The target is the flagellar protein FliT from an unclassified Pseudomonas.

Target sequence: MPNAVELQRLQALHERLTQALQSKDWASFGSIDSAIRETLKQLDGVPPSAELQAARQRLKQLHGRALQGCENECERLRKLLTAHLQYAEGSAAYRQLND

Starting minibinder: MSEREREREREREILSELLEVLGFKSYQAPPLVKPLLERIKEAYGEEDPEKRAELLKEVLKLWDEAKELGEMGFSYEDWEWDR

Here is the predicted structure of the unmutated complex.
């Protein structure tokens, strides 16, 4: 099969990204993202096929969900950091008044 | 564990998770995300509570500046996928 290696790469990336999203393994997203970009560059010289296009589309859709998940997590963490800073400042002020 | 120690551990957890999620952005290398990540790392390692509070305020400030300039978004351009 002339494009079996490329198809296998797309399918493996889909599996890696699925597992990272399910386990909330944010640290692995950077390396998965780099691998996706490299794989897309390697496809530039490969003749299109229905199988490659379908695998590419499935990975694109999953990647979009993963990016939304990262953005949601960043917003959640920013809110936690803001609340934590406000709590810490209130606790410090309370301790000063009782000293 | 004292309440101050619990507060510090909670801070470390939040900052550690931020470094993991925002590490994804380092691939894109937007101009304000790098100083943001550096300031998060400084706050993670700062043991002086007063200096750490100042660093956390700087993290939130840099975050808002990067967001205003569109550097905090997580997106791919469709043309990268349409090859």
């Amino acid at each position: 099969m002339p494009n079996a290696v490329e198809l296998q790469r797309l399918q493996a990336l889909h599996e890696r990204l699925t597992q990272a999203l399910q386990s909330k393994d944010w640290a692995s997203f950077g390396s998965i993202d780099s691998a996706i970009r490299e794989t897309l560059k390697q496809l530039d010289g490969v003749p299109p096929s229905a199988e490659l296009q379908a695998a590419r589309q499935r990975l694109k859709q999953l990647h979009g969900r993963a990016l939304q998940g990262c953005e949601n997590e960043c917003e959640r963490l920013r809110k936690l950091l803001t609340a934590h800073l406000q709590y810490a400042e209130g606790s410090a002020a309370y301790r000063q008044l009782n000293d | 564990m004292s309440e101050r120690e619990r507060e510090r551990e909670r801070e470390r957890e939040i900052l550690s998770e931020l470094l993991e999620v925002l590490g994804f952005k380092s691939y894109q290398a937007p101009p304000l995300v790098k100083p943001l990540l550096e300031r998060i790392k400084e706050a993670y390692g700062e043991e002086d509570p007063e200096k750490r509070a100042e660093l956390l305020k700087e993290v939130l400030k840099l975050w808002d500046e990067a967001k205003e300039l569109g550097e905090m978004g997580f997106s791919y351009e469709d043309w990268e996928w349409d090859r």

Every structure and every effect on binding described here is a computed prediction, not a measurement.

The starting binder is the first template, and candidate 1 mutates it with p.Glu20Arg and p.Glu80Asp. Glu20, in helix 1, rests on target Ala27, while loop residue Glu80 grazes target Leu40 and Arg56. Predicted binding is unchanged, so the template stays. Arg20 makes only glancing contact. Asp80 hydrogen-bonds through the backbone to target Arg56 but sits near the like-charged Asp44, which may cancel the benefit.

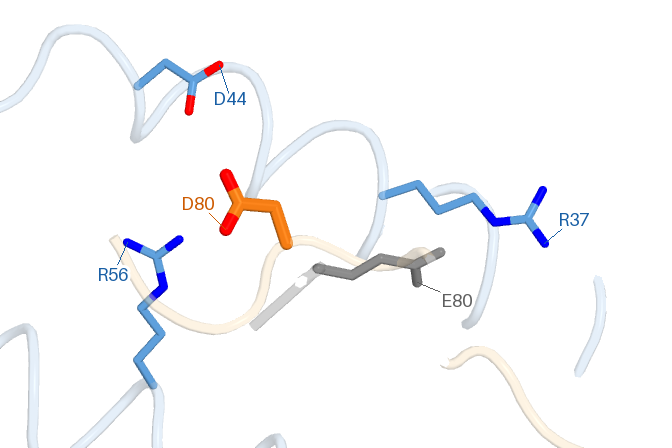
p.Glu80Asp near target Arg37, Asp44 and Arg56, with the old side chain gray, the new one orange and the target blue. These views use one predicted model apiece and draw its polar contacts as dashes; some don't hold up in repeat predictions, and the text doesn't count them.

Candidate 2 carries p.Glu20Ile and p.Phe74Tyr. Glu20 touches target Ala27, and loop residue Phe74 lies against target Leu67, Cys70, Glu71 and Cys74. Predicted affinity holds level. Ile20 adds target Trp26, while Tyr74 keeps the ring's contacts except Cys74, so the patch seems to accept either aromatic.

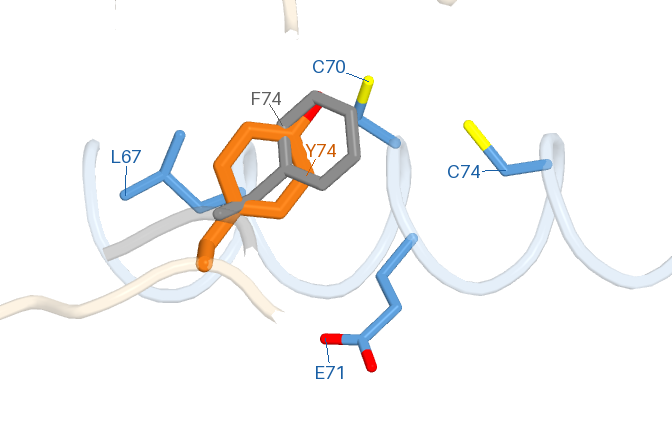
p.Phe74Tyr with target Leu67, Cys70, Glu71 and Cys74.

Candidate 3 combines p.Arg10Leu and p.Arg83Lys. Arg10 in helix 1 brushes target His84; the terminal Arg83 forms a salt bridge with target Asp44 and leans on Arg56. Predicted binding stays about the same. Leu10 remains peripheral and Lys83 loses the bridge, which suggests that this ion pair contributes little.

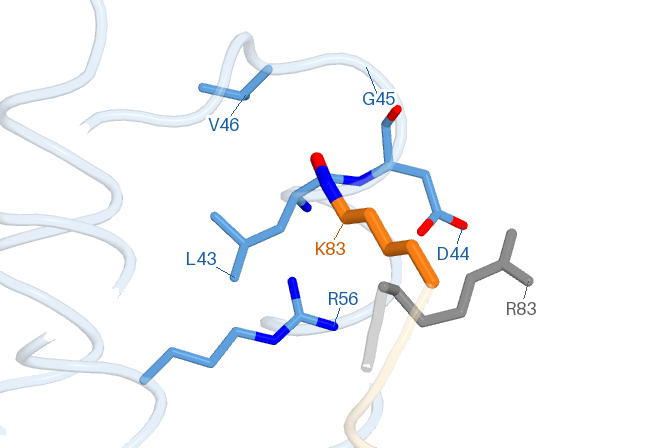
p.Arg83Lys near target Asp44 and Arg56.

In candidate 4, p.Glu17Asp accompanies p.Asp64Glu. Glu17 in helix 1 pairs with target Arg76 and touches Leu77, close to the like-charged Glu73. Asp64 in helix 3 pairs with target Arg78. Predicted affinity is essentially unchanged. Asp17 keeps only Leu77, and Glu64 has no stable partner. The lost bridges may be worth little, or relief from Glu73 may offset them.

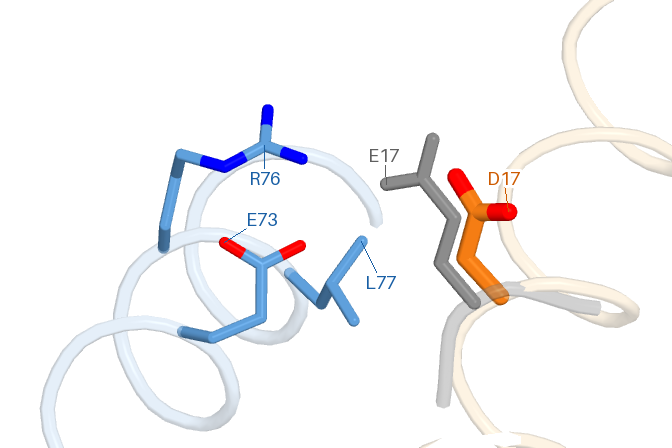
p.Glu17Asp with target Glu73, Arg76 and Leu77.

Candidate 5 introduces p.Glu20Thr, at the contact with target Ala27, and p.Ala53Val, where helix 3 skims target Leu85. It is predicted to bind much like the template. Thr20 meets target Trp26 and Ala27, while Val53 only grazes Leu85, Ala88 and Glu89, probably burying little extra surface.

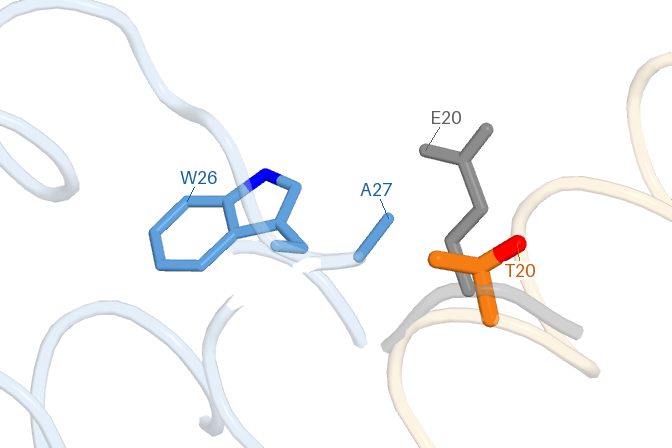
p.Glu20Thr beside target Trp26 and Ala27.

Candidate 6 applies p.Asp64Glu and p.Arg83Glu to the residues that pair with target Arg78 and Asp44, respectively. Predicted binding is again unchanged. Both bridges disappear, and Glu83 just brushes target Gln53 and Arg56. Tolerance of a charge reversal strengthens the inference that the binder's last residue matters little.

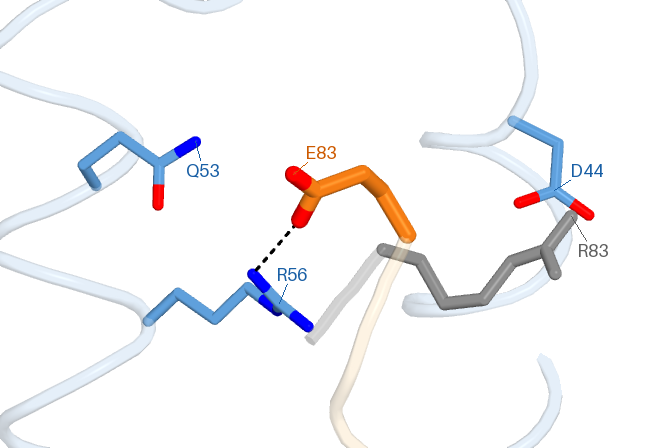
p.Arg83Glu near target Asp44, Gln53 and Arg56.

Candidate 7 alters helix 1 with p.Glu7Leu and p.Phe24Ile. Glu7 lies on target Tyr87 and hydrogen-bonds to Ser91; Phe24 contacts target Phe29, Asp33, Leu67 and Cys70. Predicted affinity is higher, and this becomes the template. Leu7 nestles against target His84 and Tyr87, while binder Glu3 takes over the bond to Ser91. The smaller Ile24 retains only Asp33. Leucine plausibly suits those target rings better than a carboxylate does, but neither mutation is tested alone.

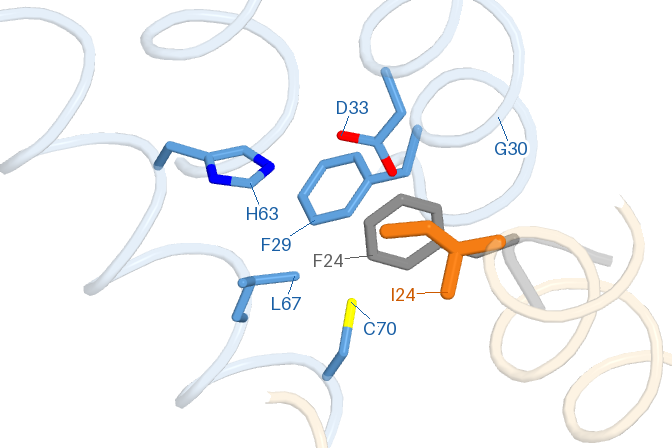
p.Phe24Ile with target Phe29, Asp33, Leu67 and Cys70.

Candidate 8 changes the loop with p.Ser75Leu and p.Asp78Gln. Ser75 grazes target Leu67, and Asp78 has no lasting contact. Predicted binding matches the template's. Leu75 finds no partner, whereas Gln78 touches target Leu67 and hydrogen-bonds to the Lys60 backbone. Why these additions bring no gain is unclear.

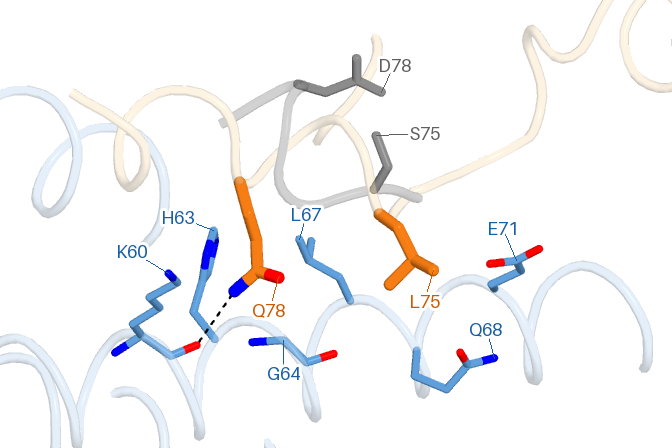
p.Asp78Gln and p.Ser75Leu near target Lys60, Leu67 and Glu71, with the old binder overlaid on the new pose.

Candidate 9 pairs p.Leu37Met with p.Ala53His. Leu37 in helix 2 makes no consistent target contact, and Ala53 skims target Leu85. The candidate is predicted to bind more weakly and is dropped. His53 hydrogen-bonds to target Glu89, and Met37 stays off the interface. Binder Ile24 shifts from target Asp33 toward Trp26, Phe29 and Cys70, so Met37 may act indirectly through the binder's own packing.

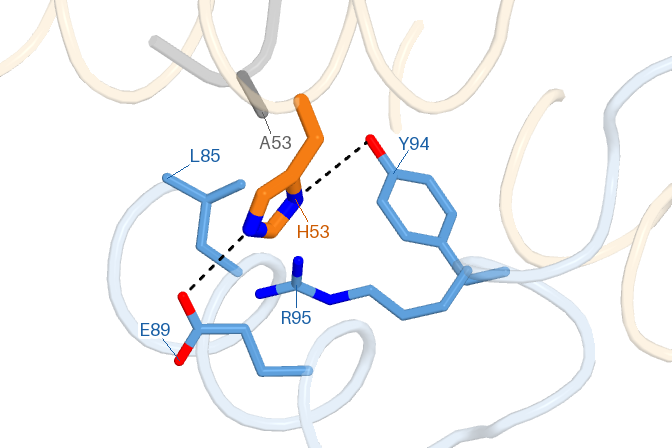
p.Ala53His near target Leu85 and Glu89.

Candidate 10 repeats p.Ala53His, now with p.Lys57Arg. Both helix 3 residues border target Leu85, and Lys57 forms a salt bridge with target Glu89. Predicted affinity is unchanged. Arg57 preserves the bridge, and His53 touches Leu85 and again bonds to Glu89. Histidine is tolerated here, which points tentatively to Met37 as the problem in candidate 9.

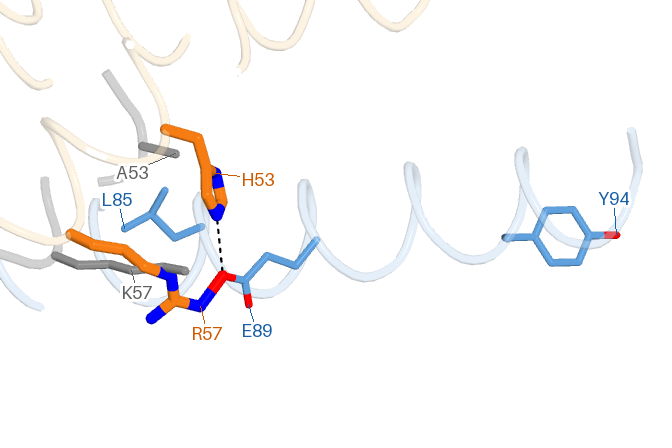
p.Lys57Arg and p.Ala53His with target Leu85 and Glu89.

Candidate 11 carries the loop mutations p.Tyr76Gln and p.Trp79Phe. Tyr76 rests on target His63 and Leu67, while Trp79 has no settled contact. Predicted binding is improved, and both mutations join the template. Gln76 hydrogen-bonds to target His63 and the Lys60 backbone and sits against Gly64. Phe79 lies against target Asp33, Ile36, Arg37 and His63. The smaller ring may fit where tryptophan does not, with the amide securing the loop nearby, though their contributions cannot be separated.

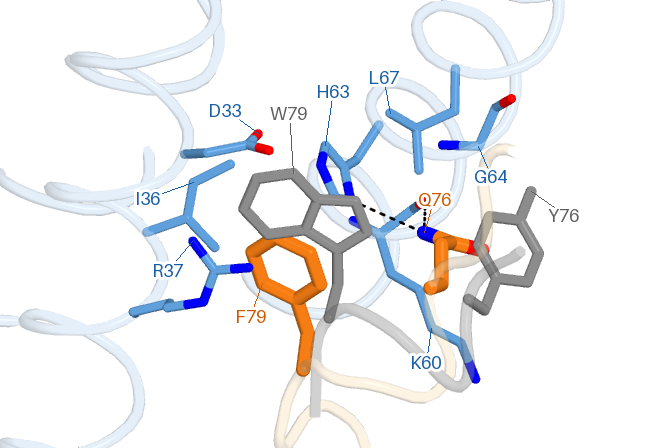
p.Tyr76Gln and p.Trp79Phe with target Asp33, Ile36, Arg37, Lys60 and His63.

Candidate 12 introduces p.Glu20Met and p.Trp81Asp. Glu20 touches target Ala27, and loop residue Trp81 sits among target Ile36, Leu40, Arg56, Leu59, Lys60 and His63. Predicted affinity is lower. Met20 makes only slight contact, and Asp81 merely brushes Arg56. A short, charged side chain cannot fill this largely hydrophobic site, which is the likelier cause.

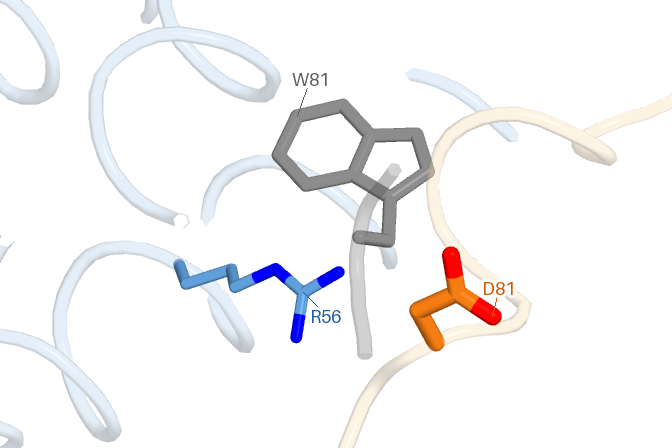
p.Trp81Asp near target Arg56, with the old binder overlaid on the new pose.

Candidate 13 places p.Leu18Trp and p.Glu20Tyr in helix 1, where Leu18 meets target Leu77 and Glu20 meets Ala27. Predicted binding is sharply reduced. Trp18 reaches target Cys74, Leu77, Arg78 and Leu81, and Tyr20 hydrogen-bonds to target Asp25 and lies on Trp26 and Ala27. The added contacts do not explain the loss; the bulky indole may crowd the space between the helices.

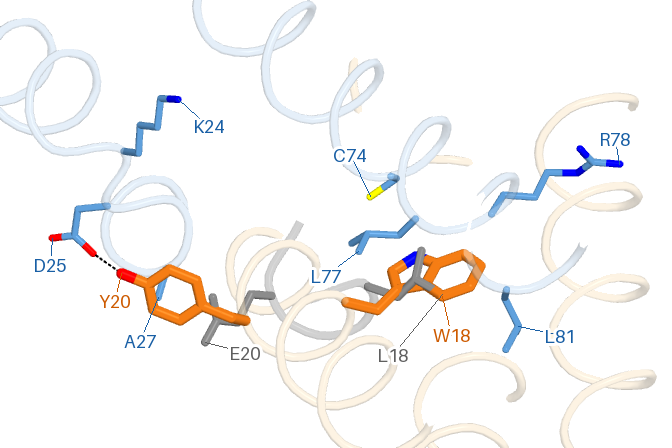
p.Leu18Trp and p.Glu20Tyr with target Asp25, Ala27, Cys74, Leu77, Arg78 and Leu81.

Candidate 14 combines p.Leu15Lys with p.Asp82Glu. Leu15 in helix 1 only skims target Leu81, and loop residue Asp82 pairs with target Lys60. The candidate is predicted to bind far more weakly. The binder shifts on the target, Glu82 loses the bridge, and binder Leu7 leaves target His84 and Ala88. Lys15, which grazes His84, may put a charge where the binder's core needs a hydrophobic residue.

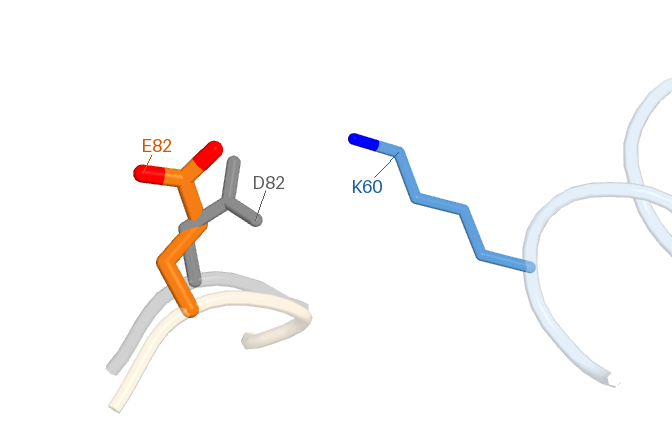
p.Asp82Glu beside target Lys60.

Candidate 15 has p.Glu17Tyr and p.Ile24Asn. Glu17 pairs with target Arg76 and touches Leu77, while Ile24 rests on target Asp33. Predicted affinity falls. Tyr17 keeps only Leu77, and Asn24 touches target Phe29 and hydrogen-bonds to the backbone of Trp26 and Gly30. Since candidate 4 tolerates losing the Arg76 bridge, the cost may lie in tyrosine's bulk or in a polar residue at 24.

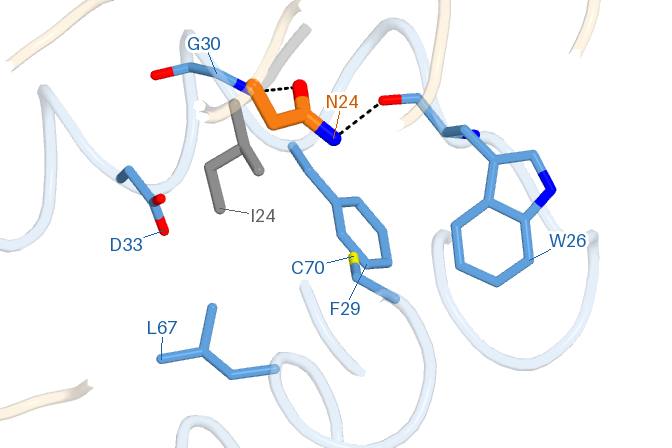
p.Ile24Asn with target Trp26, Phe29, Gly30 and Asp33.

Candidate 16 tries p.Arg10Leu and p.Glu20Gln, at the light contact with target His84 and the contact with Ala27. There is no appreciable change in predicted binding. Leu10 still just brushes His84, and Gln20 adds target Trp26. Both positions seem to lie at the tolerant rim of the interface.

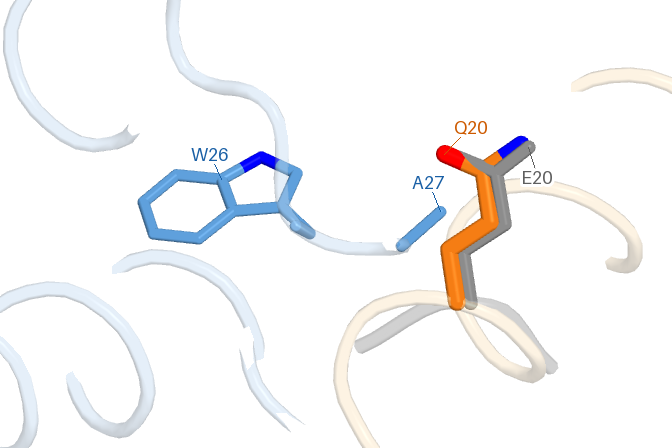
p.Glu20Gln beside target Trp26 and Ala27.

Candidate 17 joins p.Glu20Met with p.Leu22Ala. In helix 1, Glu20 meets target Ala27 and Leu22 meets target Cys74. Predicted binding is reduced. Met20 moves to target Trp26, Ala22 loses contact, and binder Val21 leaves target Cys70. Shortening Leu22 probably loosens this hydrophobic patch, although Met20, shared with the weaker candidate 12, may also contribute.

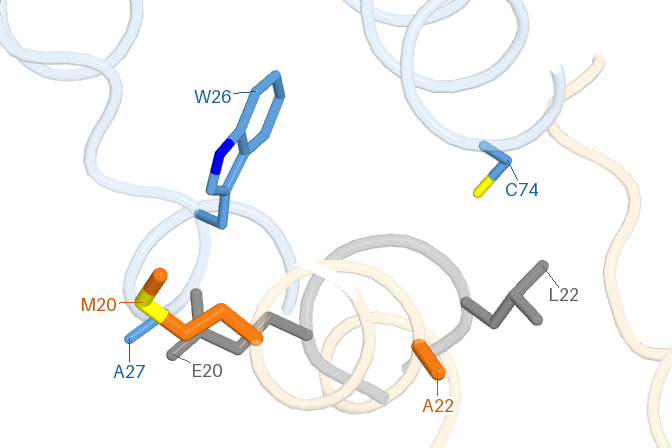
p.Glu20Met and p.Leu22Ala with target Trp26, Ala27 and Cys74.

Candidate 18 carries p.Glu3Tyr and p.Leu22Tyr. Glu3, at the start of helix 1, hydrogen-bonds to target Tyr87 and Ser91 and pairs with Arg95; Leu22 touches target Cys74. Predicted affinity is much lower. Tyr3 lies against the same partners without the polar bonds, and Tyr22 still meets Cys74. The lost bonds, crowding at 22 or both could be responsible.

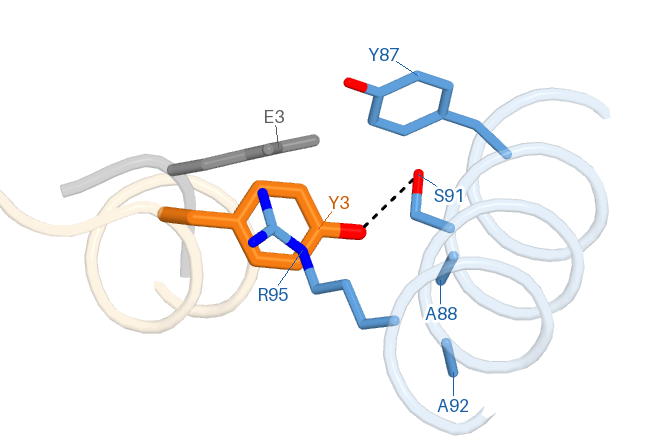
p.Glu3Tyr with target Tyr87, Ser91 and Arg95.

Candidate 19 applies p.Leu22Arg and p.Phe79Leu. Leu22 contacts target Cys74, and Phe79 spans target Asp33, Ile36, Arg37 and His63. Predicted binding is greatly reduced. Arg22 still reaches Cys74 but brings charge into a hydrophobic patch. Leu79 keeps only Arg37, and binder Gln76 no longer rests against target His63. Either mutation could plausibly account for the drop.

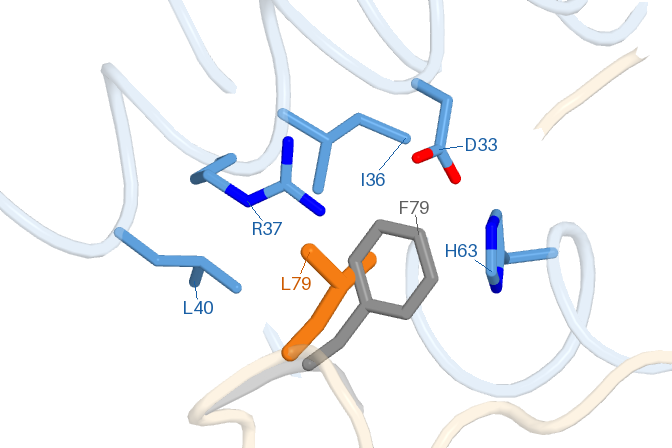
p.Phe79Leu with target Asp33, Ile36, Arg37 and His63.

The best design overall is candidate 11, carrying p.Glu7Leu, p.Phe24Ile, p.Tyr76Gln and p.Trp79Phe. It is predicted to bind far more tightly than the starting binder, with a confidently modelled interface.

Final sequence: MSERERLREREREILSELLEVLGIKSYQAPPLVKPLLERIKEAYGEEDPEKRAELLKEVLKLWDEAKELGEMGFSQEDFEWDR

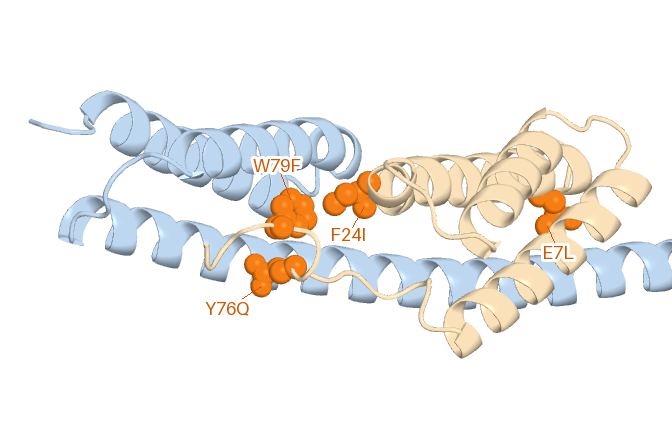
The final complex, with the target pale blue, the binder pale orange and the side chains that differ from the start as orange spheres.

The predictions favor a binder that covers FliT's helices with closely fitted hydrophobic side chains, though paired mutations leave each position's role an inference. Binder Leu7, Ile14, Leu18, Val21 and Leu22 follow the target from Tyr87 and His84 to Leu77 and Cys74, with Ile24 beside Asp33. Binder Leu56, Leu60 and Trp63, all untested, support them from helix 3. In the loop, the predictions favor an aromatic at 74 against target Leu67 and Cys70, a hydrogen-bonding glutamine at 76 beside target His63, phenylalanine at 79 against target Ile36 and Arg37, and tryptophan at 81 among target Ile36, Leu40 and Leu59.

Among the binder's charged residues, Glu3 facing target Arg95 and Asp82 facing target Lys60 appear worth keeping, while the salt bridges from 17, 64 and 83 seem dispensable. Position 10 tolerates leucine, and 20 accepts several side chains without gain. The predictions argue against extra bulk at 18, charge at 15, a polar residue at 24, smaller side chains at 79 or 81, and replacing Leu22 or Leu37. More contacts alone do not reliably raise predicted affinity: size and chemistry need to match the site.